The target is a bacterial MerR family transcriptional regulator.

Target sequence: MFPTFSIGQVSKQLDVSCHTLRFWEKELGDIIMPLRTSGGQRRYTTEHVETIREIKRLRDNGFSLAEIKARMRGQDPNNNNRKLEIVDRVANEIAEIVRLALNSLLEKSEK

Starting nanobody, with both chains numbered sequentially: QVQLQESGGGLVQPGGSLRLSCAASGTSVSELDLGWYRQAPGKERELVASIEVDGITGYAESVEGRFTISRDNVKNTLYLQMNSLKPEDTAMYYCRDDDYDSWGQGTQVTVSS

Here is the predicted structure of the unmutated complex.
């Protein structure tokens, strides 16, 4: 029998708010699919925890959720593509900074 | 950071109904994954019903169709409507939040003729 964790336990363990965990679950779809007990309670396995840890690492390095989803779905970039991974990470960090700045300007101009 | 207090338990005849309440303080019930658990003497505590932040509910097979979990965000209270009660529903009932791992003190439900 492998241990499972509640959303609060994962939040505490990984220093990611429960709100953020729920948001990532919605946005990443099948990448984080917590188990459900027979009574509907959300439970996380050790594998889920490690997946969420990797998502946090990629977010901290500037990857968007769309980029994370694509990266994790059908590939193993960790072994043979480290150079490409670094280039992609830096490019995505730059793109996200620009996107946020442009969105902020557009929101202000709409008023 | 969440405090929970159950009420509404009591003695009821088979086939009867009760509504349990769980008053929350410290955080809104709309921001928590919440559940009702029960523990009968000599048995392990079991999940009875759950409600997620998004409003998705789940029920143990033994109570599905008879129990309904809901919440009132204005009163900051979680509810368990229990209909068609059976002697095997006799237990101490607890509310719990999964976000802060908080438990209430429990309220006794006894179904007996």
């Amino acid at each position: 029998m492998f241990p499972t964790f509640s959303i609060g336990q994962v939040s505490k363990q990984l220093d990611v708010s429960c709100h953020t965990l729920r948001f990532w679950e919605k946005e990443l779809g099948d990448i984080i699919m917590p188990l459900r007990t027979s009574g509907g309670q959300r439970r996380y396995t050790t594998e889920h925890v490690e997946t969420i840890r990797e998502i946090k690492r990629l977010r901290d390095n500037g990857f968007s959720l769309a980029e994370i989803k694509a990266r994790m779905r059908g590939q193993d970039p960790n072994n043979n593509n480290r150079k490409l991974e670094i280039v992609d990470r830096v490019a995505n960090e730059i793109a996200e900074i620009v996107r946020l700045a442009l969105n902020s300007l557009l929101e202000k101009s709409e008023k | 950071q969440v405090q929970l207090q159950e009420s509404g338990g009591g003695l009821v005849q088979p086939g009867g109904s009760l509504r349990l309440s769980c008053a929350a303080s410290g955080t809104s019930v709309s921001e928590l994954d919440l559940g009702w658990y029960r523990q009968a003497p000599g048995k392990e505590r079991e999940l009875v019903a759950s409600i997620e932040v998004d409003g998705i509910t789940g029920y143990a097979e033994s109570v599905e169709g008879r129990f309904t979990i809901s919440r009132d965000n204005v009163k900051n209270t979680l509810y368990l409507q229990m209909n068609s009660l059976k002697p095997e529903d006799t237990a101490m009932y607890y509310c719990r939040d999964d976000d802060y791992d908080s438990w209430g003190q429990g309220t006794q439900v006894t179904v007996s003729s």

All structures and binding effects described here are predicted by computation, and none has been measured.

## Variant 1: positions 56 and 58

Two CDR2 residues change: I to D at position 56 and G to D at position 58. In the starting nanobody, the initial reference, I56 has no lasting target contact and G58 grazes target G39 and G40. Predicted binding is weaker. The placement is uncertain, and neither substitution can be singled out.

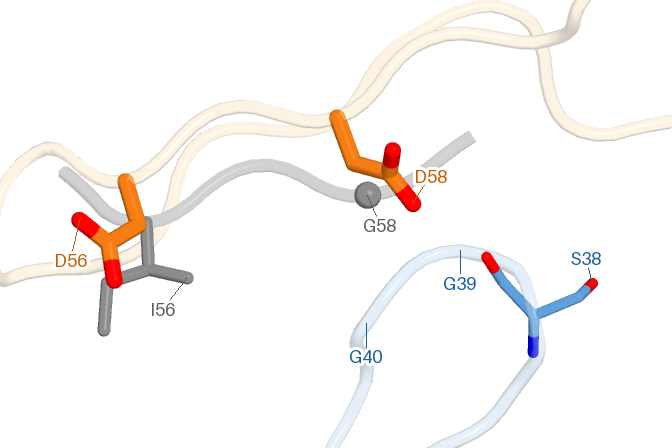
Aspartates at 56 and 58 near target S38, G39 and G40, with old side chains gray, new ones orange and target residues blue. Only one of the repeated predictions is pictured each time, with dashes for its possible hydrogen bonds; the description keeps to bonds found in a majority of the models.

## Variant 2: position 99

The substitution is D to Y at position 99 in CDR3, where the aspartate rests against target C18 and forms a salt bridge with R22. Predicted binding is much weaker, with no reliable pose. Tyrosine removes the charge and may be too bulky here.

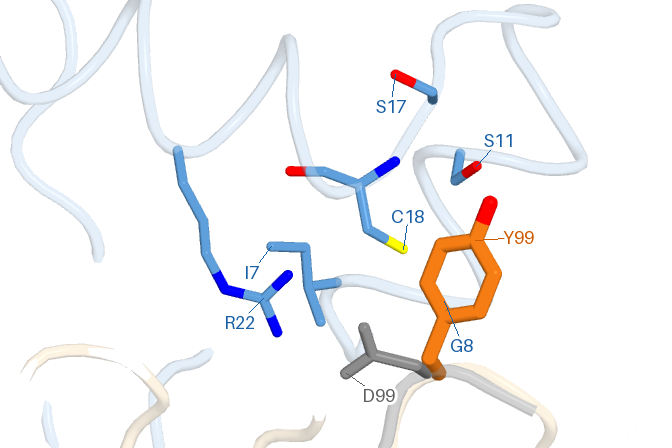
D to Y at 99, overlaid on the reference pose, near target C18 and R22.

## Variant 3: position 28

S to F at position 28 replaces a CDR1 serine with no persistent target contact. Predicted binding is essentially unchanged. The phenylalanine finds no partner either, so the reference stays.

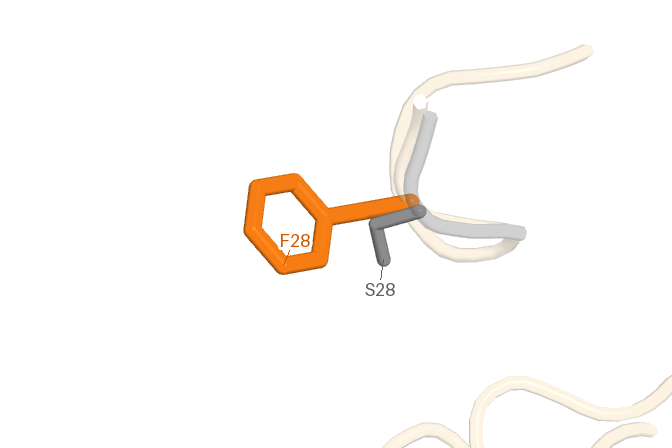
S to F at 28, with no target residue close enough to draw.

## Variant 4: position 99

D to A at position 99 trims the side chain that meets target C18 and R22. This is predicted to be deleterious, and the pose is unresolved. Alanine adds no bulk, which suggests that losing the carboxylate is costly in itself.

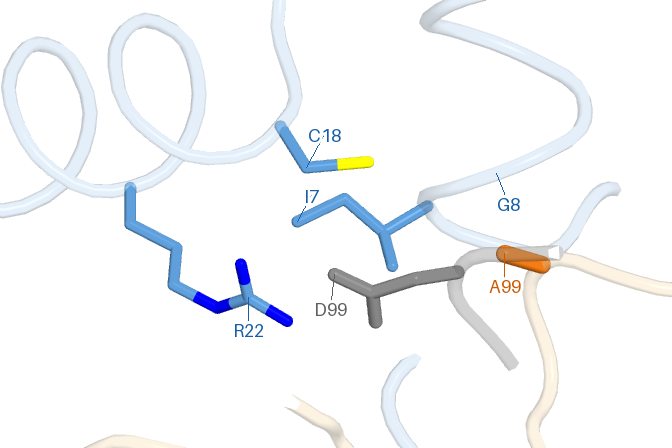
D to A at 99, overlaid on the reference pose, near target C18 and R22.

## Variant 5: positions 53 and 99

V to W at position 53 in CDR2 accompanies D to E at position 99. Both original residues contact target R22, valine by packing and aspartate by charge. Predicted binding is reduced. No dependable pose emerges; enlarging two neighbours of one arginine may crowd it.

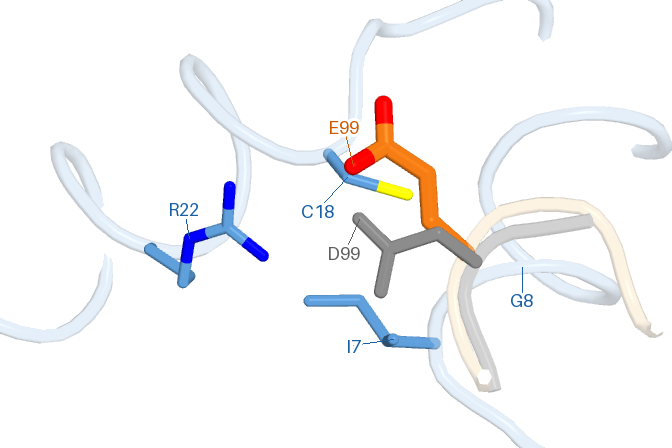
D to E at 99, near target I7, G8, C18 and R22.

## Variant 6: position 99

Next is D to H at position 99, again replacing the partner of target C18 and R22. Predicted binding falls sharply, and the placement is unclear. Like tyrosine, histidine puts a ring with no negative charge where a compact acid seems to fit.

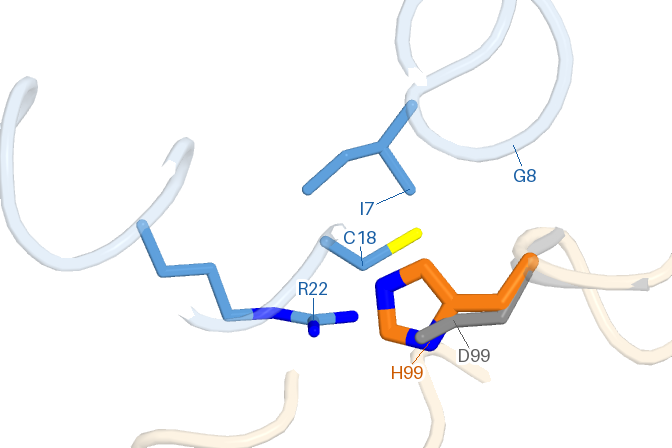
D to H at 99, overlaid on the reference pose, near target C18 and R22.

## Variant 7: positions 54 and 99

This variant combines D to E at position 54 in CDR2 with D to E at position 99. The aspartates form salt bridges with target K26 and R22, respectively. Predicted binding is weaker, without a settled pose. Both charges survive, so the added length is a plausible cause, at either position.

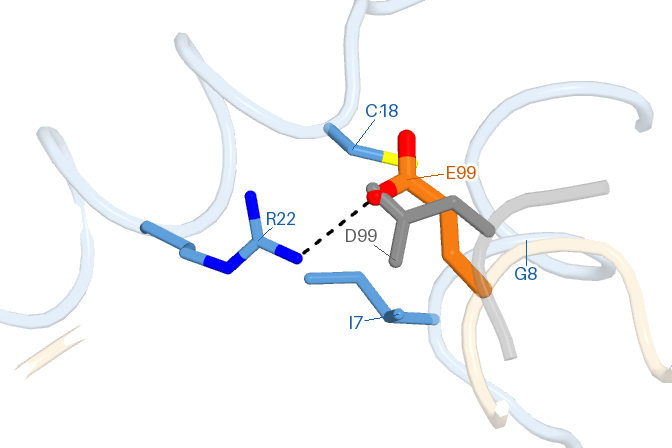
D to E at 99, beside target C18 and R22.

## Variant 8: position 98

D to N at position 98 alters a well-connected CDR3 residue. The aspartate lies against target S6 and Q41 and hydrogen-bonds to Q41, while its backbone bonds to S6 and the G8 backbone. The substitution is predicted to be deleterious. The pose is uncertain; an amide of similar size may disturb this hydrogen-bond pattern.

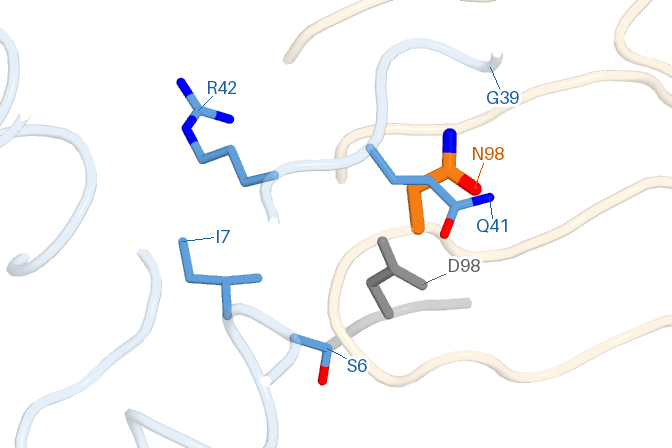
D to N at 98, near target S6, I7, Q41 and R42.

## Variant 9: positions 58 and 98

G to D at position 58 is paired with D to E at position 98. The glycine brushes target G39 and G40, and the aspartate engages S6, G8 and Q41. Predicted binding is reduced, with no trustworthy placement. Variant 1 also carries D58, but neither variant isolates it.

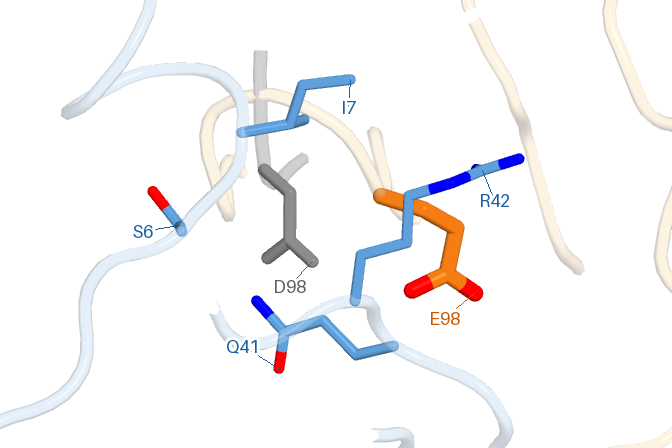
D to E at 98, near target S6, I7, Q41 and R42.

## Variant 10: position 99

D to E at position 99 now comes alone, lengthening the acid that meets target C18 and R22. Predicted binding is weaker and the pose ill-defined. Charge alone is apparently insufficient, and aspartate's shorter reach seems to matter. This substitution could account for the losses in variants 5 and 7.

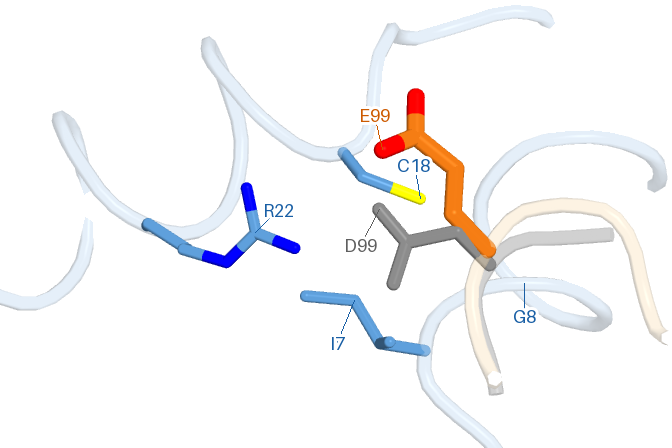
D to E at 99 alone, near target I7, G8, C18 and R22.

## Variant 11: position 98

D to H at position 98 replaces the aspartate that contacts target S6, G8 and Q41. Predicted binding is improved, and this variant becomes the reference.

The pose shifts. H98 lies against target Q41 and hydrogen-bonds to it through its own backbone. Binder D99 takes over the backbone bonds to target S6 and G8 and gains contact with I7, keeping R22 but leaving C18. Binder Y37 loses its bond to target Q41, and binder E52 its salt bridge with target R42. Since asparagine did not help, the gain probably reflects the ring and the rearranged loop more than charge removal.

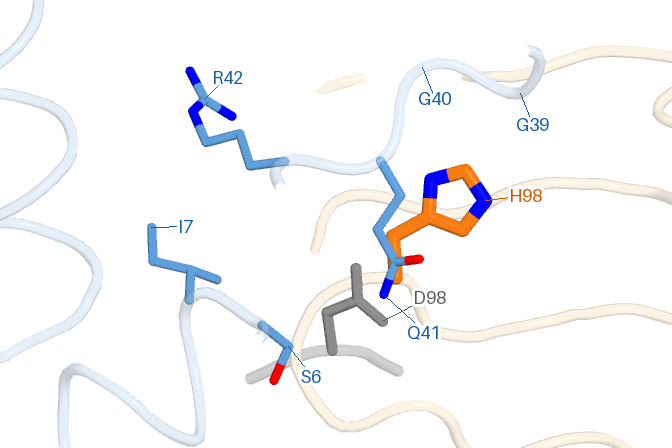
D to H at 98, near target S6, G39, G40, Q41 and R42.

## Variant 12: position 99

D to Y at position 99 is tested in the new reference, where the aspartate contacts target S6, I7, G8 and R22. Predicted binding is far weaker, and no clear pose is found. The charged, compact residue appears necessary in both arrangements.

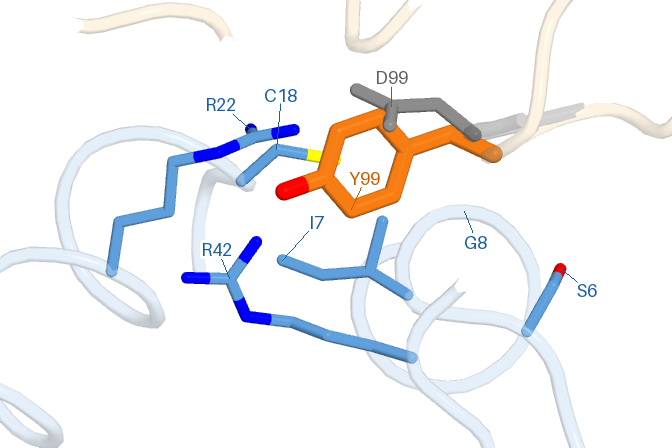
D to Y at 99, overlaid on the reference pose, near target S6, I7, G8 and R22.

## Variant 13: position 101

D to L at position 101 replaces a CDR3 aspartate that hydrogen-bonds to target Q41 and forms a salt bridge with R43. The change is predicted to be strongly deleterious. The placement is unreliable, probably because leucine can supply neither polar interaction.

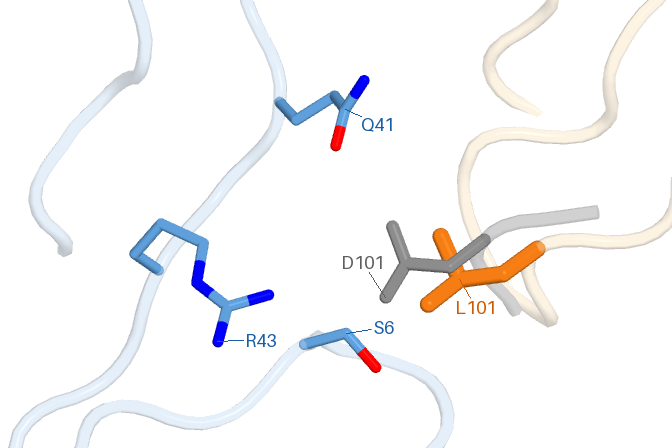
D to L at 101, near target S6, Q41 and R43.

## Variant 14: positions 58 and 98

G to R at position 58 comes with H to D at position 98. The glycine now has no stable target contact, while the histidine sits against target Q41. Predicted binding is greatly reduced, and the pose is undetermined. Reverting position 98 presumably forfeits the earlier gain, and R58 may add a penalty against this arginine-rich surface.

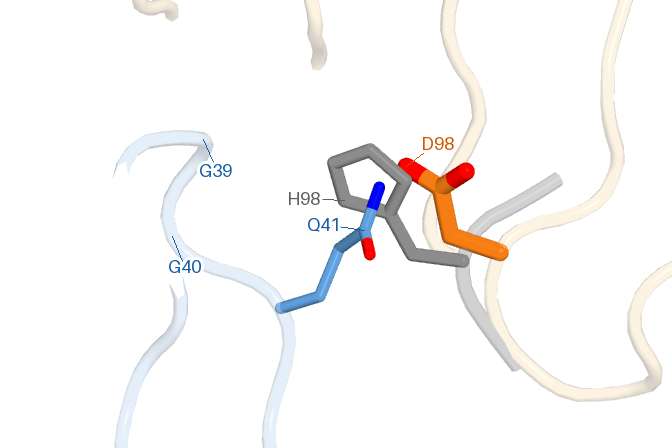
H to D at 98, near target G39, G40 and Q41.

## Variant 15: positions 50 and 54

CDR2 receives S to N at position 50 and D to S at position 54. In the current pose, S50 only skims target G39, and D54 has no consistent partner. Predicted binding is stronger, so both substitutions enter the reference. N50 also just skims G39 and S54 remains unpaired. These contacts do not explain the gain, and neither change can take sole credit.

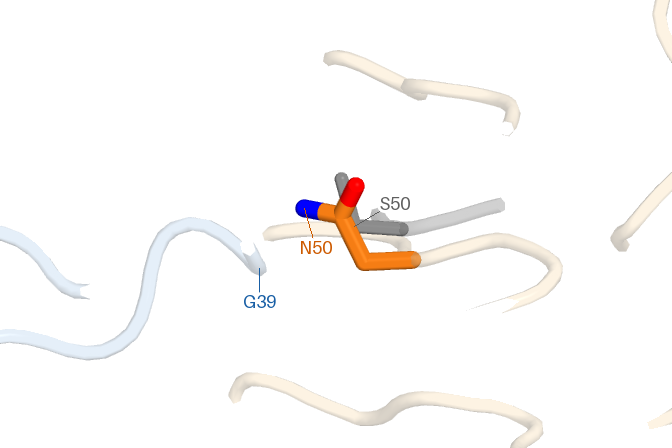
S to N at 50, beside target G39.

## Variant 16: position 33

D to G at position 33 removes a CDR1 side chain that forms salt bridges with target R22 and R42. Predicted binding is much weaker, with no well-defined pose. Losing one carboxylate likely releases both arginines, and glycine may also loosen the backbone.

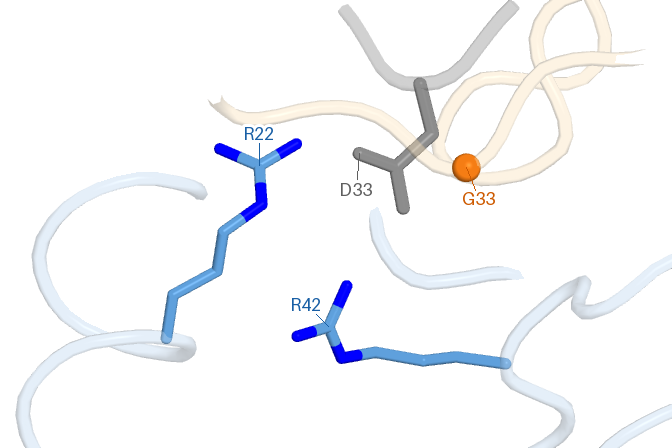
D to G at 33, near target R22 and R42.

## Variant 17: position 101

D to E at position 101 lengthens an acid that, in this reference, retains only its hydrogen bond to target Q41. The substitution is predicted to be beneficial and is carried forward. E101 keeps that bond, settles against target S6 and restores the salt bridge with R43. The extra methylene probably helps it reach all three.

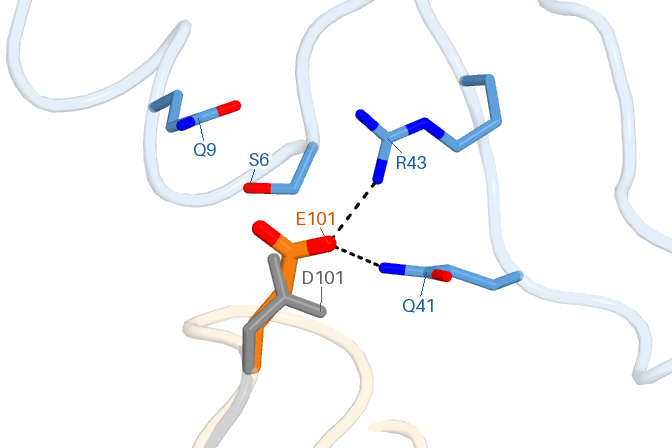
D to E at 101, with the old binder overlaid on the new pose, near target S6, Q9, Q41 and R43.

## Variant 18: position 31

E to A at position 31 shortens a CDR1 residue in marginal contact with target R22. The effect is predicted to be neutral, and the reference keeps E31. Alanine's contact is equally slight, suggesting that this acid contributes little.

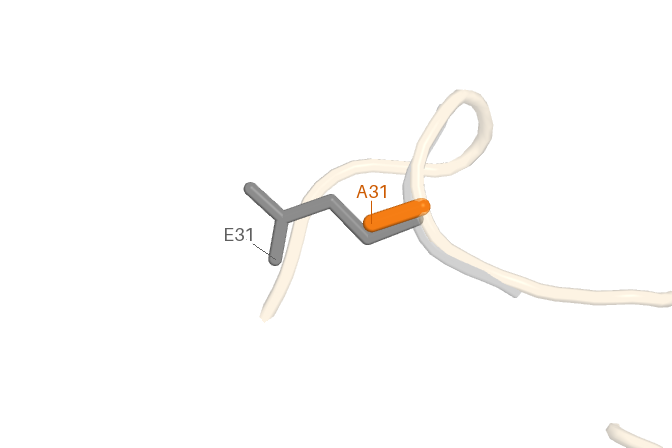
E to A at 31, with no target residue close enough to draw.

## The final design and what the target favors

The best design is variant 17, which carries N50, S54, H98 and E101. Its predicted binding is far stronger than at the start, and its interface is modelled with confidence.

Final sequence: QVQLQESGGGLVQPGGSLRLSCAASGTSVSELDLGWYRQAPGKERELVANIEVSGITGYAESVEGRFTISRDNVKNTLYLQMNSLKPEDTAMYYCRDHDYESWGQGTQVTVSS

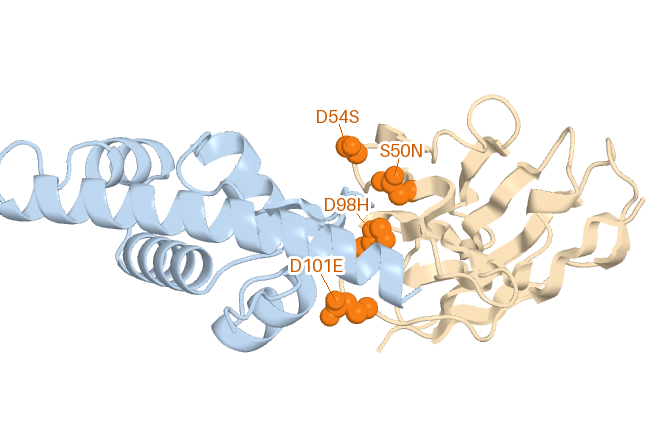
The final complex, with the target pale blue, the binder pale orange and side chains that differ from the start as orange spheres.

The predictions favor precisely placed acids facing the target's arginines. Binder D33 pairs with target R22 and R42. Position 99 prefers a short aspartate, which reaches R22 while its backbone bonds to target S6 and G8. Position 101 prefers the longer glutamate, spanning target S6, Q41 and R43. At position 98, histidine against target Q41 fares best among the residues tried.

Other modelled contacts support this core, though their individual importance is untested. Binder E52 pairs with target R36, V53 rests on R22, R96 bonds to Q41, and Y100 lies against G8 and C18. Binder L47 and N50 meet target G39, with N50 hydrogen-bonding to its backbone in the final model.

The predictions argue against removing the acids at 33, 99 or 101, and against lengthening 99 or giving it a ring. Charged residues at 58 appear only in combinations with weaker predicted binding, which warrants caution. The peripheral changes at 28 and 31 offer no predicted gain.